# Designing an Antibody Fv Against an Acyl Carrier Protein

The target is an acyl carrier protein from Actinomycetes: MPASDKTLDDVAEQLVAIWKSVLKTSDIDPDSNLHDLGATSLAAVRIRSRVRAQLGKEIDIVALLEHPTPRELAVLVVDAPAWSGPQAWHQIEWTPGV

The starting Fv, numbered sequentially along each chain: VH: EVQLVESGGGLVQPGGSLRLSCAASGFNFDDYVMHWVRQAPGKGLEWLGEILAAFDITDYADSVKGRFTISADTSKNTAYLQMNSLRAEDTAVYYCARTSLLSDNEGFDYWGQGTLVTVSS VL: DIQMTQSPSSLSASVGDRVTITCRASQDISDYLAWYQQKPGKAPKLLIYSADTLESGVPSRFSGSGSGTDFTLTISSLQPEDFATYYCQQYLTNPYTFGQGTKVEIK

Structure prediction before any mutation:
């Protein structure tokens, strides 16, 4: 299901910013491909984690690698399930006897 | 409250082995990279390696590659440093530390108290 | 590997002094630099990341500056709790490397 063109453009722009931050370069546009940029496994995991934190969305790491540009990934991100948050194992302390 | 607690340090003979633990609490282990850093007595800090526990992805400094192994048990929220073929120059305080996967802050924002490893005959 | 060289190795200062510590990287690391404070018998504590951004809870008397290869940590008015050893660290690429440290002592 497509979002509005403006919503897709906004998500793609945020993904460009995420690419720039994670890959530590300003030379990124919506068609910049992770494979061409030599991105590491750590970089891919960081991008997924930033999508969680900044966009509130859960993206599978394999899906990210199969859609390795901001433009391609934006389509998936718009429709992705909500990330449940950095929830906490610290909340499990309410269990009696611990 | 965020805590990192190292344990397992002690006296060991050259050529020996020792396993250190870093028990974490107060945060989701999946959202962080865990690091091991050591500091020889009176010396500076040396990064040893890292692990992304959720994916079992590791990297090591050349000085310990092949001798040290980093692992994690996400169900226990604990990282490990297995040290083999220990040498006198491995004598140090060993720290674990974390960096966030969620933000641009790639500083090591929490450190454990450290555990002392002494390699001596 | 990227070498990080701090200057000076040690300094003596009085409470209220302005203290400046420099850190030089062997290659351009942009702003991927952190500063840490370490007191005897304690773990390092993050002060600054991204060369100039204060970690949460760090007093505003601490500031960082620089980009590329030359970086500075400044303490605008030294307090008794600031006597410690300070380390810079690059995080552009693995292996992460630290400067050799700068010990700030009471005069």
């Amino acid at each position: 299901m497509p979002a509005s063109d403006k919503t897709l453009d906004d998500v793609a722009e945020q993904l460009v910013a995420i690419w720039k931050s994670v890959l530590k370069t300003s030379d990124i546009d919506p068609d910049s491909n992770l494979h061409d940029l030599g991105a590491t496994s750590l970089a891919a995991v960081r991008i997924r984690s930033r999508v969680r934190a900044q966009l509130g969305k859960e993206i599978d790491i394999v899906a990210l690698l199969e859609h390795p540009t901001p433009r391609e990934l934006a389509v998936l991100v718009v429709d992705a399930p909500a990330w449940s948050g950095p929830q906490a194992w610290h909340q499990i302390e309410w269990t009696p006897g611990v | 409250e965020v805590q990192l607690v190292e344990s397992g340090g002690g006296l060991v003979q050259p050529g020996g082995s020792l396993r250190l633990s870093c028990a974490a609490s107060g945060f989701n282990f999946d959202d962080y990279v865990m690091h091991w850093v050591r500091q020889a007595p009176g010396k500076g800090l040396e990064w040893l390696g890292e692990i992304l526990a959720a994916f079992d992805i590791t990297d090591y400094a050349d000085s310990v590659k092949g001798r040290f192994t980093i692992s994690a048990d996400t169900s226990k929220n604990t990282a490990y440093l297995q040290m083999n073929s220990l040498r006198a120059e491995d004598t140090a305080v060993y720290y674990c530390a974390r960096t966030s996967l969620l933000s641009d802050n790639e500083g090591f924002d929490y450190w454990g108290q450290g555990t002392l490893v002494t390699v001596s005959s | 590997d990227i070498q990080m060289t701090q200057s000076p190795s040690s300094l003596s200062a009085s409470v209220g002094d302005r203290v400046t510590i420099t850190c030089r990287a062997s290659q351009d690391i942009s702003d991927y630099l952190a500063w840490y404070q370490q007191k005897p018998g304690k773990a390092p504590k993050l002060l600054i990341y991204s060369a100039d951004t204060l970690e949460s809870g760090v007093p505003s008397r601490f500031s960082g500056s620089g980009s590329g290869t030359d970086f500075t940590l400044t303490i605008s008015s030294l307090q008794p709790e600031d006597f410690a050893t300070y380390y810079c660290q690059q995080y552009l690429t693995n292996p992460y490397t630290f400067g050799q440290g700068t010990k700030v002592e009471i005069k």

Every structure and binding outcome here is a computed prediction, and none comes from an experiment.

## Mutant 1

Is heavy-chain L52G/F55W/L101I/D104E likely to harm binding? Yes, it is predicted to be harmful. In the starting design, heavy-chain L52 rests against target L42 and V45, F55 against target V45, R48 and I61, and L101 against target R46. Heavy-chain D104 hydrogen-bonds to target S21 and pairs with R50.

The mutant has no reliable pose. Glycine may leave a hydrophobic patch uncovered and tryptophan may crowd it, but we cannot single out one change among four.

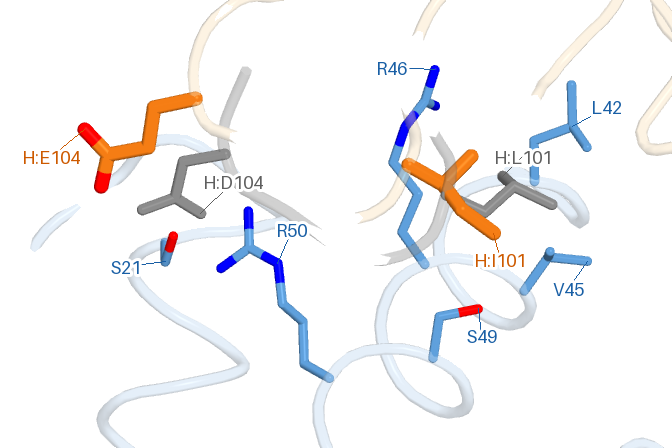
Heavy-chain L101I/D104E near target S21, R46 and R50, with old side chains in gray, new ones in orange and target residues in blue. Here and below, any dashes link polar atoms that lie close in one sampled model; the text goes by what most predictions agree on, which may be fewer bonds.

## Mutant 2

What is your call on heavy-chain F27L: keep, cut or indifferent? Indifferent; predicted binding is flat, and we stay with the starting design. This CDR-H1 phenylalanine only grazes target W89, and leucine only grazes target H90, so little seems to be at stake. A salt bridge appears between heavy-chain D30 and target R52, without a net benefit.

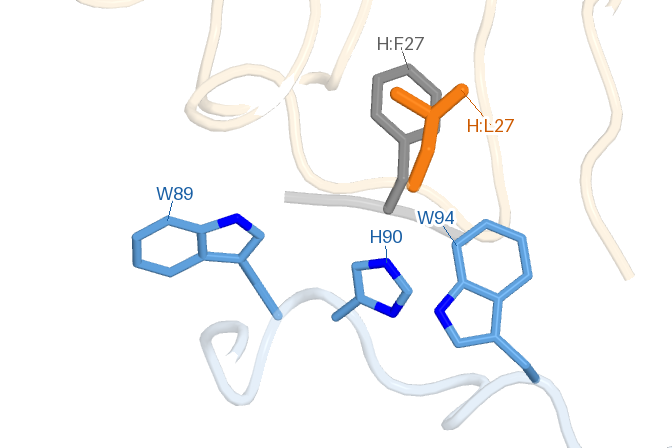
Heavy-chain F27L beside target W89, H90 and W94.

## Mutant 3

Does heavy-chain N28D/E106Q with light-chain Y91P/L92V weaken the interaction? Yes, the modelled interaction weakens. Heavy-chain N28 is peripheral, but the other three positions converge on target K24. Heavy-chain E106 forms salt bridges with it and with target R46, light-chain Y91 offers it a backbone hydrogen bond, and light-chain L92 leans against it.

The new contacts are uncertain. Glutamine removes a negative charge and proline constrains the backbone, so either could loosen the hold on that lysine.

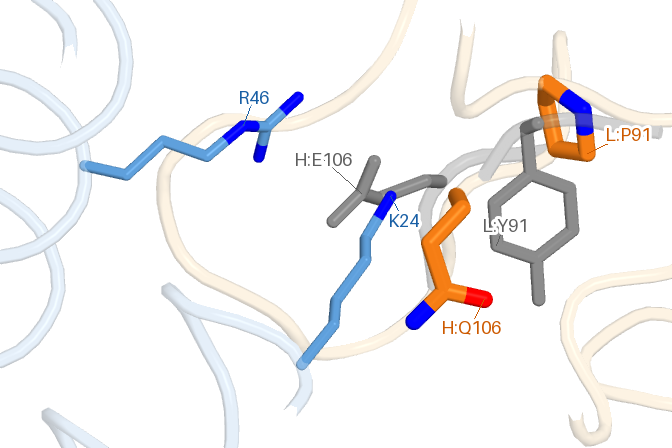
Heavy-chain E106Q and light-chain Y91P, laid onto the earlier design's pose near target K24 and R46.

## Mutant 4

Is heavy-chain S103P better, worse or the same as the best design so far? Worse, by prediction. This CDR-H3 serine only brushes target R46 and R50, and the mutant cannot be placed with confidence, so contacts do not explain the loss. Proline lacks an amide hydrogen and restricts backbone angles, which may disturb a loop that carries several interface residues.

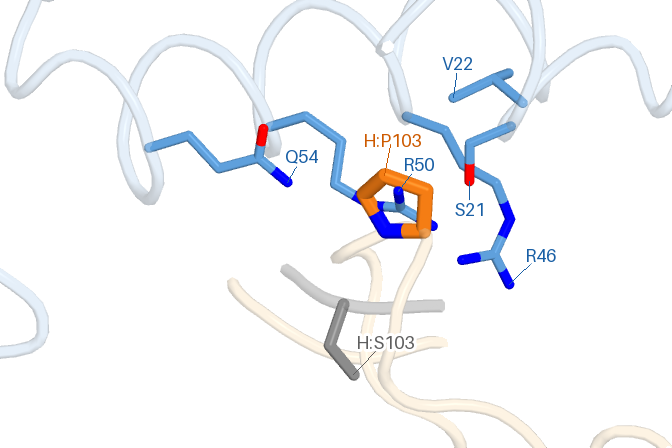
Heavy-chain S103P, overlaid on the earlier design's pose near target R46, R50 and Q54.

## Mutant 5

Might heavy-chain F27Y/F55Y with light-chain Y32E make this a weaker binder? Yes, a weaker binder is expected, and no dependable pose emerges. Heavy-chain F27 has little contact to lose, but F55 lies against target V45, R48 and I61, where an added hydroxyl may be poorly accommodated. Light-chain Y32 lays its ring against target K24. Glutamate offers that lysine an opposite charge but gives up the broad ring surface, which is another possible cost.

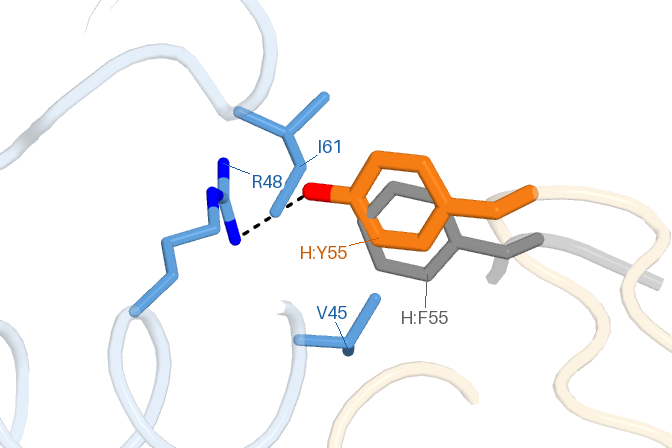
Heavy-chain F55Y with target V45, R48 and I61.

## Mutant 6

Where does heavy-chain F27Y/F55W/E106W stand relative to the best design so far? Far behind in predicted binding. Alongside the peripheral change at heavy-chain F27, one tryptophan enlarges the ring facing target V45 and I61. The other replaces the glutamate that pairs with target K24 and R46. With no trustworthy pose, we can only suspect some combination of excess bulk and lost charge.

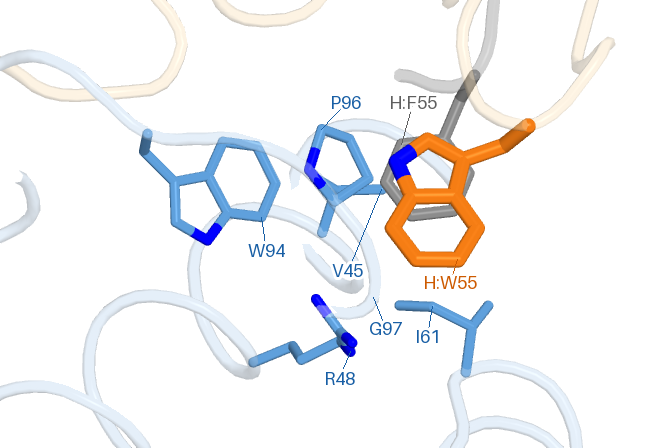
Heavy-chain F55W among target V45, R48, I61 and W94.

## Mutant 7

Is heavy-chain V33E/S103T with light-chain L92K likely to be harmful? No, it is likely beneficial, and all three changes carry forward. Heavy-chain V33, in CDR-H1, scarcely reaches target L42 and R46, whereas glutamate forms a salt bridge with R46. Heavy-chain T103 gains a backbone hydrogen bond to target R50, and light-chain K92 lies against target K24 as leucine does.

Elsewhere in the heavy chain, E50 now pairs with target R46, and D30 with target R48 and R52. In exchange, target R46 loses its backbone hydrogen bond with heavy-chain S100 and its packing with heavy-chain E106. Two carboxylates around one arginine are a plausible source of the gain, though no change is tested alone.

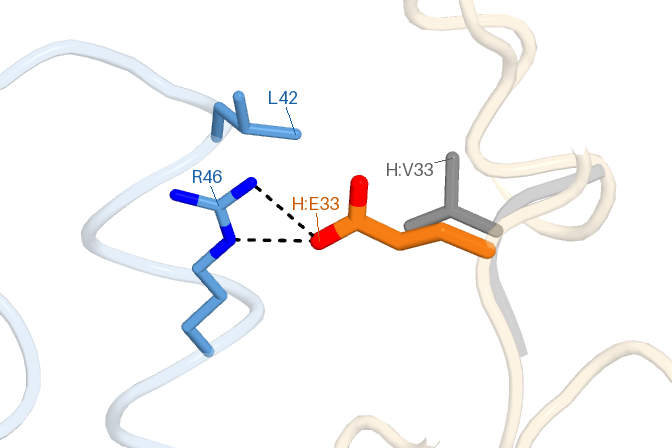
Heavy-chain V33E beside target L42 and R46.

## Mutant 8

Would you keep heavy-chain E33Q/E50Q/L102Q/T103E, cut it or be indifferent? Cut; computed binding worsens sharply. The two glutamates that pair with target R46 become neutral amides. Heavy-chain L102, nestled against target S49, A53 and W83, turns polar, and T103, with its backbone bond to target R50, turns acidic. The resulting pose is unresolved, but giving up charge pairing and hydrophobic contact together could well account for the drop.

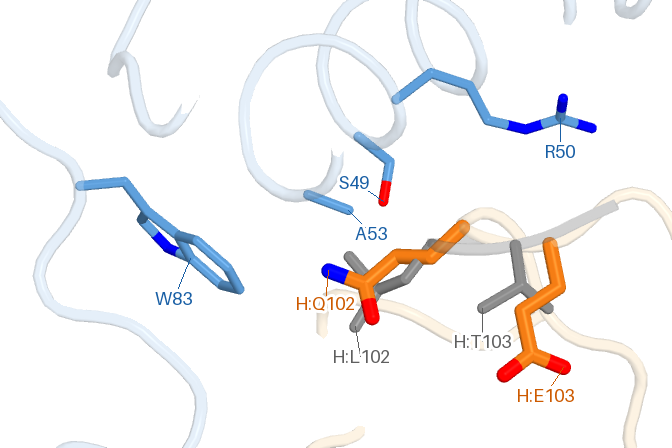
Heavy-chain L102Q/T103E near target S49, R50, A53 and W83.

## Mutant 9

Does heavy-chain F27M/E50G/L102K weaken the interaction? Yes, it is predicted to weaken it greatly, leaving no convincing pose. Heavy-chain F27 hardly meets the target, so suspicion falls on the other two changes. Glycine removes a salt bridge to target R46, while lysine brings a positive charge to the nonpolar surface of target A53 and W83, close to R50.

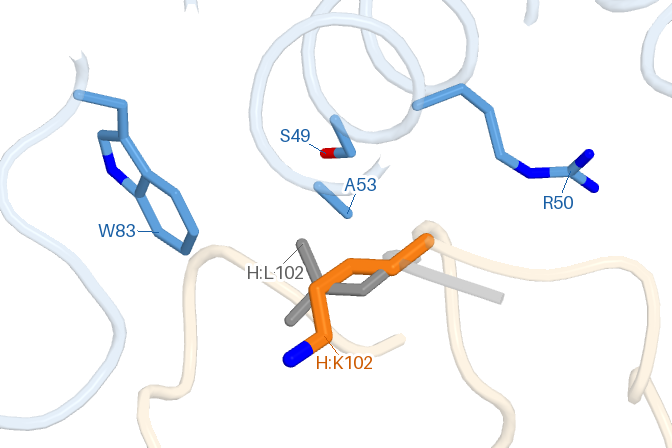
Heavy-chain L102K with target S49, R50, A53 and W83.

## Mutant 10

Is heavy-chain L102A/T103A with light-chain K92Y better, worse or the same for binding? Worse, according to the prediction. Heavy-chain A102 gains a backbone hydrogen bond to target Q54 but loses leucine's packing against target S49, A53 and W83. Heavy-chain D30 also loses both its salt bridges.

Heavy-chain A103 retains the backbone bond to target R50, and light-chain Y92 still rests on target K24. That makes the shortened side chain at heavy-chain 102 a reasonable, though unproven, suspect.

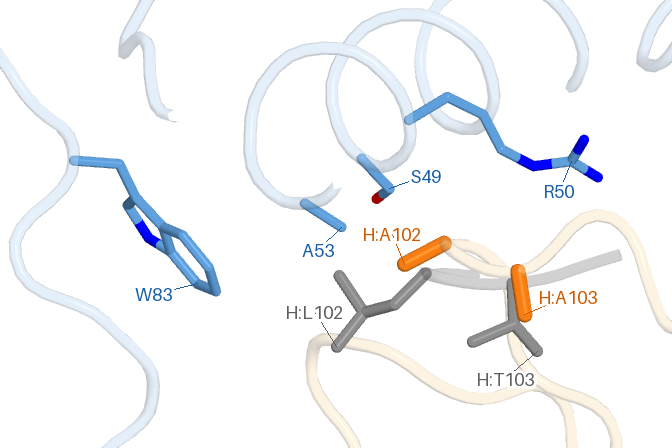
Heavy-chain L102A/T103A beside target S49, R50, A53 and W83.

## Mutant 11

Do you suppose heavy-chain G26N/D104Y/E106Y with light-chain Y32F gives a weaker binder? Yes, a much weaker one is predicted. In the best design so far, heavy-chain D104 pairs with target R50, and E106 with target K24 and R50. Both tyrosines find contacts: heavy-chain Y104 lies against target S21 and Q54 and hydrogen-bonds to Q54, while heavy-chain Y106 lies against target K24, R46 and R50 and hydrogen-bonds to R50.

The other two positions keep their contacts, but heavy-chain D30 loses its salt bridges and light-chain Y96 loses a hydrogen bond to target R46. Aromatic packing appears to be a poor substitute for negative charge on this basic surface.

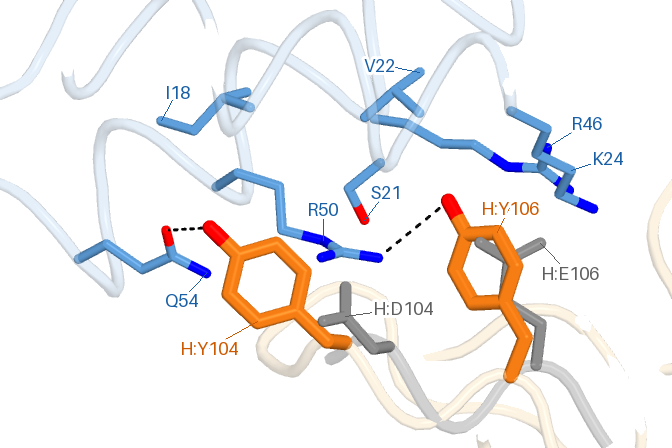
Heavy-chain D104Y/E106Y among target S21, K24, R46, R50 and Q54.

## Mutant 12

Where would you place heavy-chain L102T/T103V with light-chain Y91K? Far behind the best design so far in computed binding, and with no settled pose. Threonine is shorter and more polar than the leucine that reaches target A53 and W83. Two adjacent beta-branched residues might also strain CDR-H3 where its backbone bonds to target R50. Light-chain Y91K adds a positive charge at a position that bonds to target K24, so repulsion may contribute too.

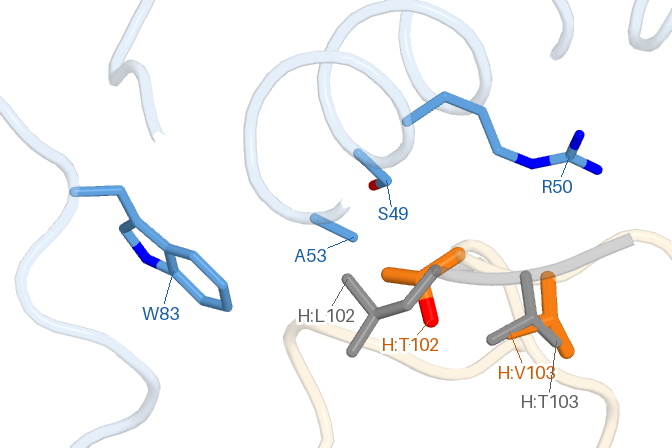
Heavy-chain L102T/T103V near target S49, R50, A53 and W83.

## Mutant 13

Is heavy-chain D31Y likely to hurt binding? Yes, it is predicted to hurt badly, and here one change is responsible. This CDR-H1 aspartate forms a salt bridge with target R52, which tyrosine cannot do. Because the mutant's placement is uncertain, we cannot tell how much of the cost comes from lost charge and how much from added bulk.

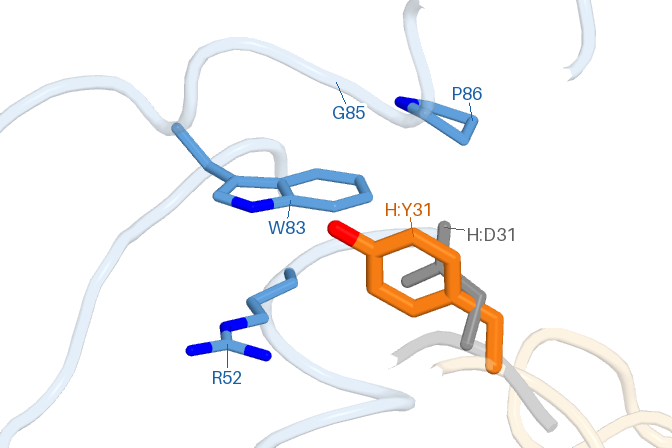
Heavy-chain D31Y beside target R52, W83 and P86.

## Mutant 14

What do you say to heavy-chain A54E: keep, cut or indifferent? Keep; predicted binding improves, and this becomes the best design so far. The CDR-H2 alanine makes no lasting contact, whereas glutamate reaches target R48 and forms a salt bridge.

Nearby, heavy-chain I57 gains packing against target L42, heavy-chain F55 loses its packing against target R48, and heavy-chain D30 gives up its bridges to target R48 and R52. The net gain suggests that position 54 is the better place from which to meet R48.

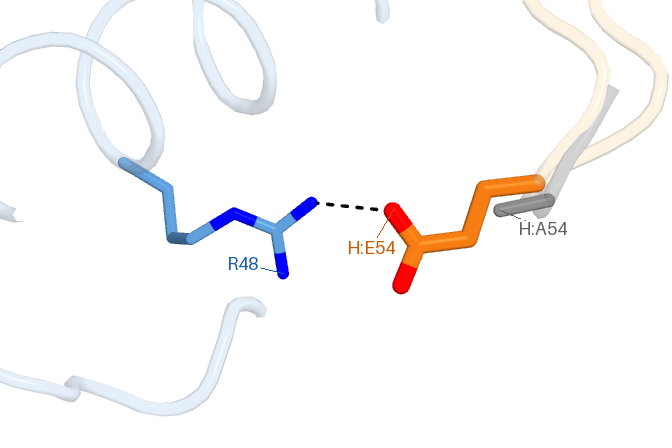
Heavy-chain A54E with target R48.

## Mutant 15

Does heavy-chain N28T/L52I with light-chain T53S/T93S weaken the interaction? No, the modelled interaction tightens, and we carry all four changes forward. Heavy-chain I52 covers target L42 and V45, as leucine does. Heavy-chain position 28 trades a glancing contact with target W89 and H90 for one with P86, and neither light-chain position engages the target steadily before or after. Isoleucine may fit the hydrophobic patch more snugly, but the contacts leave the gain unexplained.

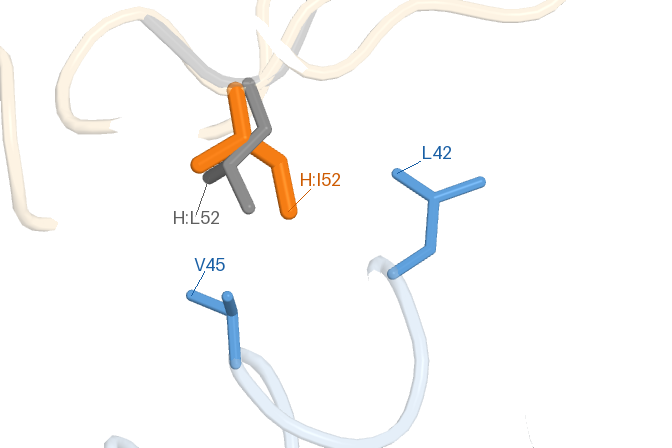
Heavy-chain L52I beside target L42 and V45.

## Mutant 16

Is heavy-chain F27K/L102E with light-chain Y32G/Y96E better, worse or the same? Much worse in predicted binding. Heavy-chain position 27 stays out of steady contact, while E102 keeps target A53 but loses S49 and W83. Light-chain G32 only skims target K24, and light-chain E96 loses the tyrosine's faint contacts with target K24 and R46.

The binder shifts, and target K24 exchanges its backbone bond with light-chain Y91 for new contacts with light-chain S30, Y91 and K92. These apparently cannot make up for the lost leucine and tyrosine packing.

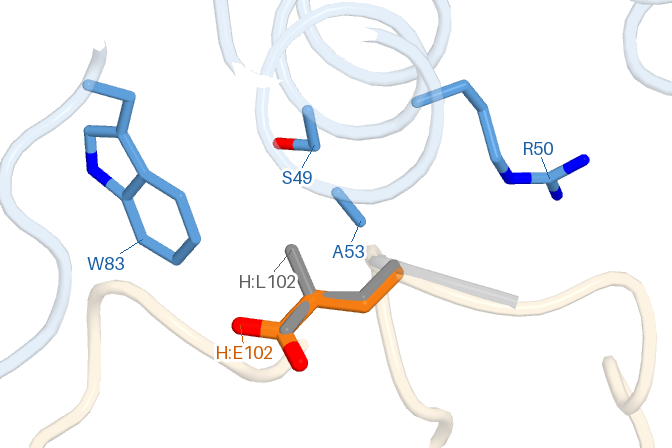
Heavy-chain L102E near target S49, R50, A53 and W83.

## Mutant 17

Might heavy-chain E106D make this a weaker binder? Not weaker, just equivalent in the prediction, so glutamate stays. Glutamate bridges target K24 and R50, while the shorter aspartate pairs only with K24. Every mutant that neutralizes this position fares worse, albeit with other changes present, which suggests that charge matters more here than reach.

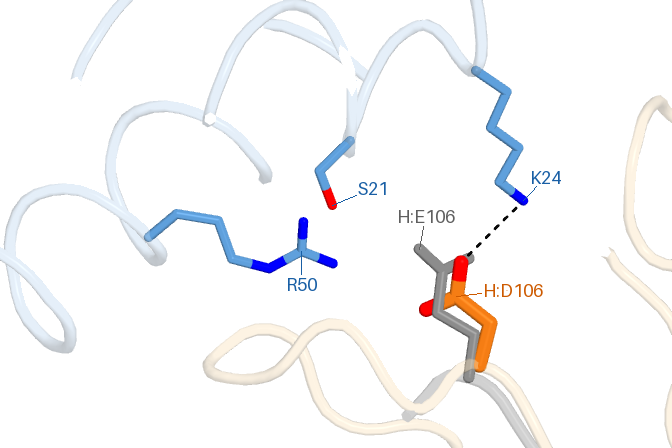
Heavy-chain E106D with target S21, K24 and R50.

## Mutant 18

Where does heavy-chain F27I stand against the best design so far? Behind it in predicted binding, so phenylalanine stays. That ring now has no steady contact, whereas isoleucine brushes target P86 through W89. Heavy-chain T28 also gains a backbone-to-backbone hydrogen bond with target Q87 and packing against Q87 and W89.

These added contacts do not explain a loss. Since leucine is tolerated here in the starting design, isoleucine's beta branch may suit the shape of CDR-H1 less well.

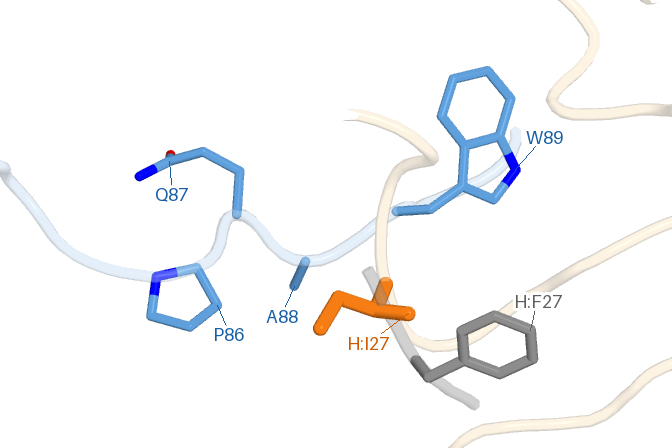
Heavy-chain F27I beside target P86, Q87, A88 and W89.

## What the target wants

The best design overall is mutant 15, predicted to bind far better than the start. It carries heavy-chain N28T/V33E/L52I/A54E/S103T and light-chain T53S/L92K/T93S.

Its sequence is: VH: EVQLVESGGGLVQPGGSLRLSCAASGFTFDDYEMHWVRQAPGKGLEWLGEIIAEFDITDYADSVKGRFTISADTSKNTAYLQMNSLRAEDTAVYYCARTSLLTDNEGFDYWGQGTLVTVSS VL: DIQMTQSPSSLSASVGDRVTITCRASQDISDYLAWYQQKPGKAPKLLIYSADSLESGVPSRFSGSGSGTDFTLTISSLQPEDFATYYCQQYKSNPYTFGQGTKVEIK

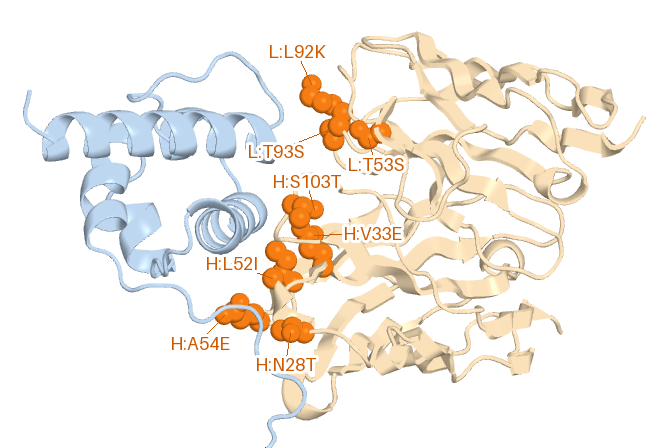
The final complex, with the target in pale blue, the binder in pale orange and side chains that differ from the start as orange spheres.

The predictions favor acidic side chains placed to meet the target's basic, largely helical face. Heavy-chain E33 and E50 pair with target R46, heavy-chain E54 with target R48, and heavy-chain E106 with target K24 and R50. Among these, E54 is the one gain shown in isolation, and aspartate serves about as well at 106. Heavy-chain D31 is also worth retaining, given the cost of tyrosine there, although it is not among the final design's main contacts.

Between the charges, the predictions favor fitted hydrophobic side chains. Heavy-chain I52, F55 and I57 cover the patch around target L42, V45 and I61. Heavy-chain L101 lies along target R46, and L102 against target S49, A53 and W83, while the CDR-H3 backbone at 101 and 103 bonds to target R50. Light-chain Y32, Y91 and K92 surround target K24.

As single changes, the predictions disfavor heavy-chain S103P, D31Y and F27I. Combined changes also argue against neutralizing the interface acids, making heavy-chain L102 small or polar, enlarging heavy-chain F55, or removing the ring of light-chain Y32. Extra contacts alone do not ensure better predicted binding; the favored designs match the target's charges while keeping its hydrophobic patches covered.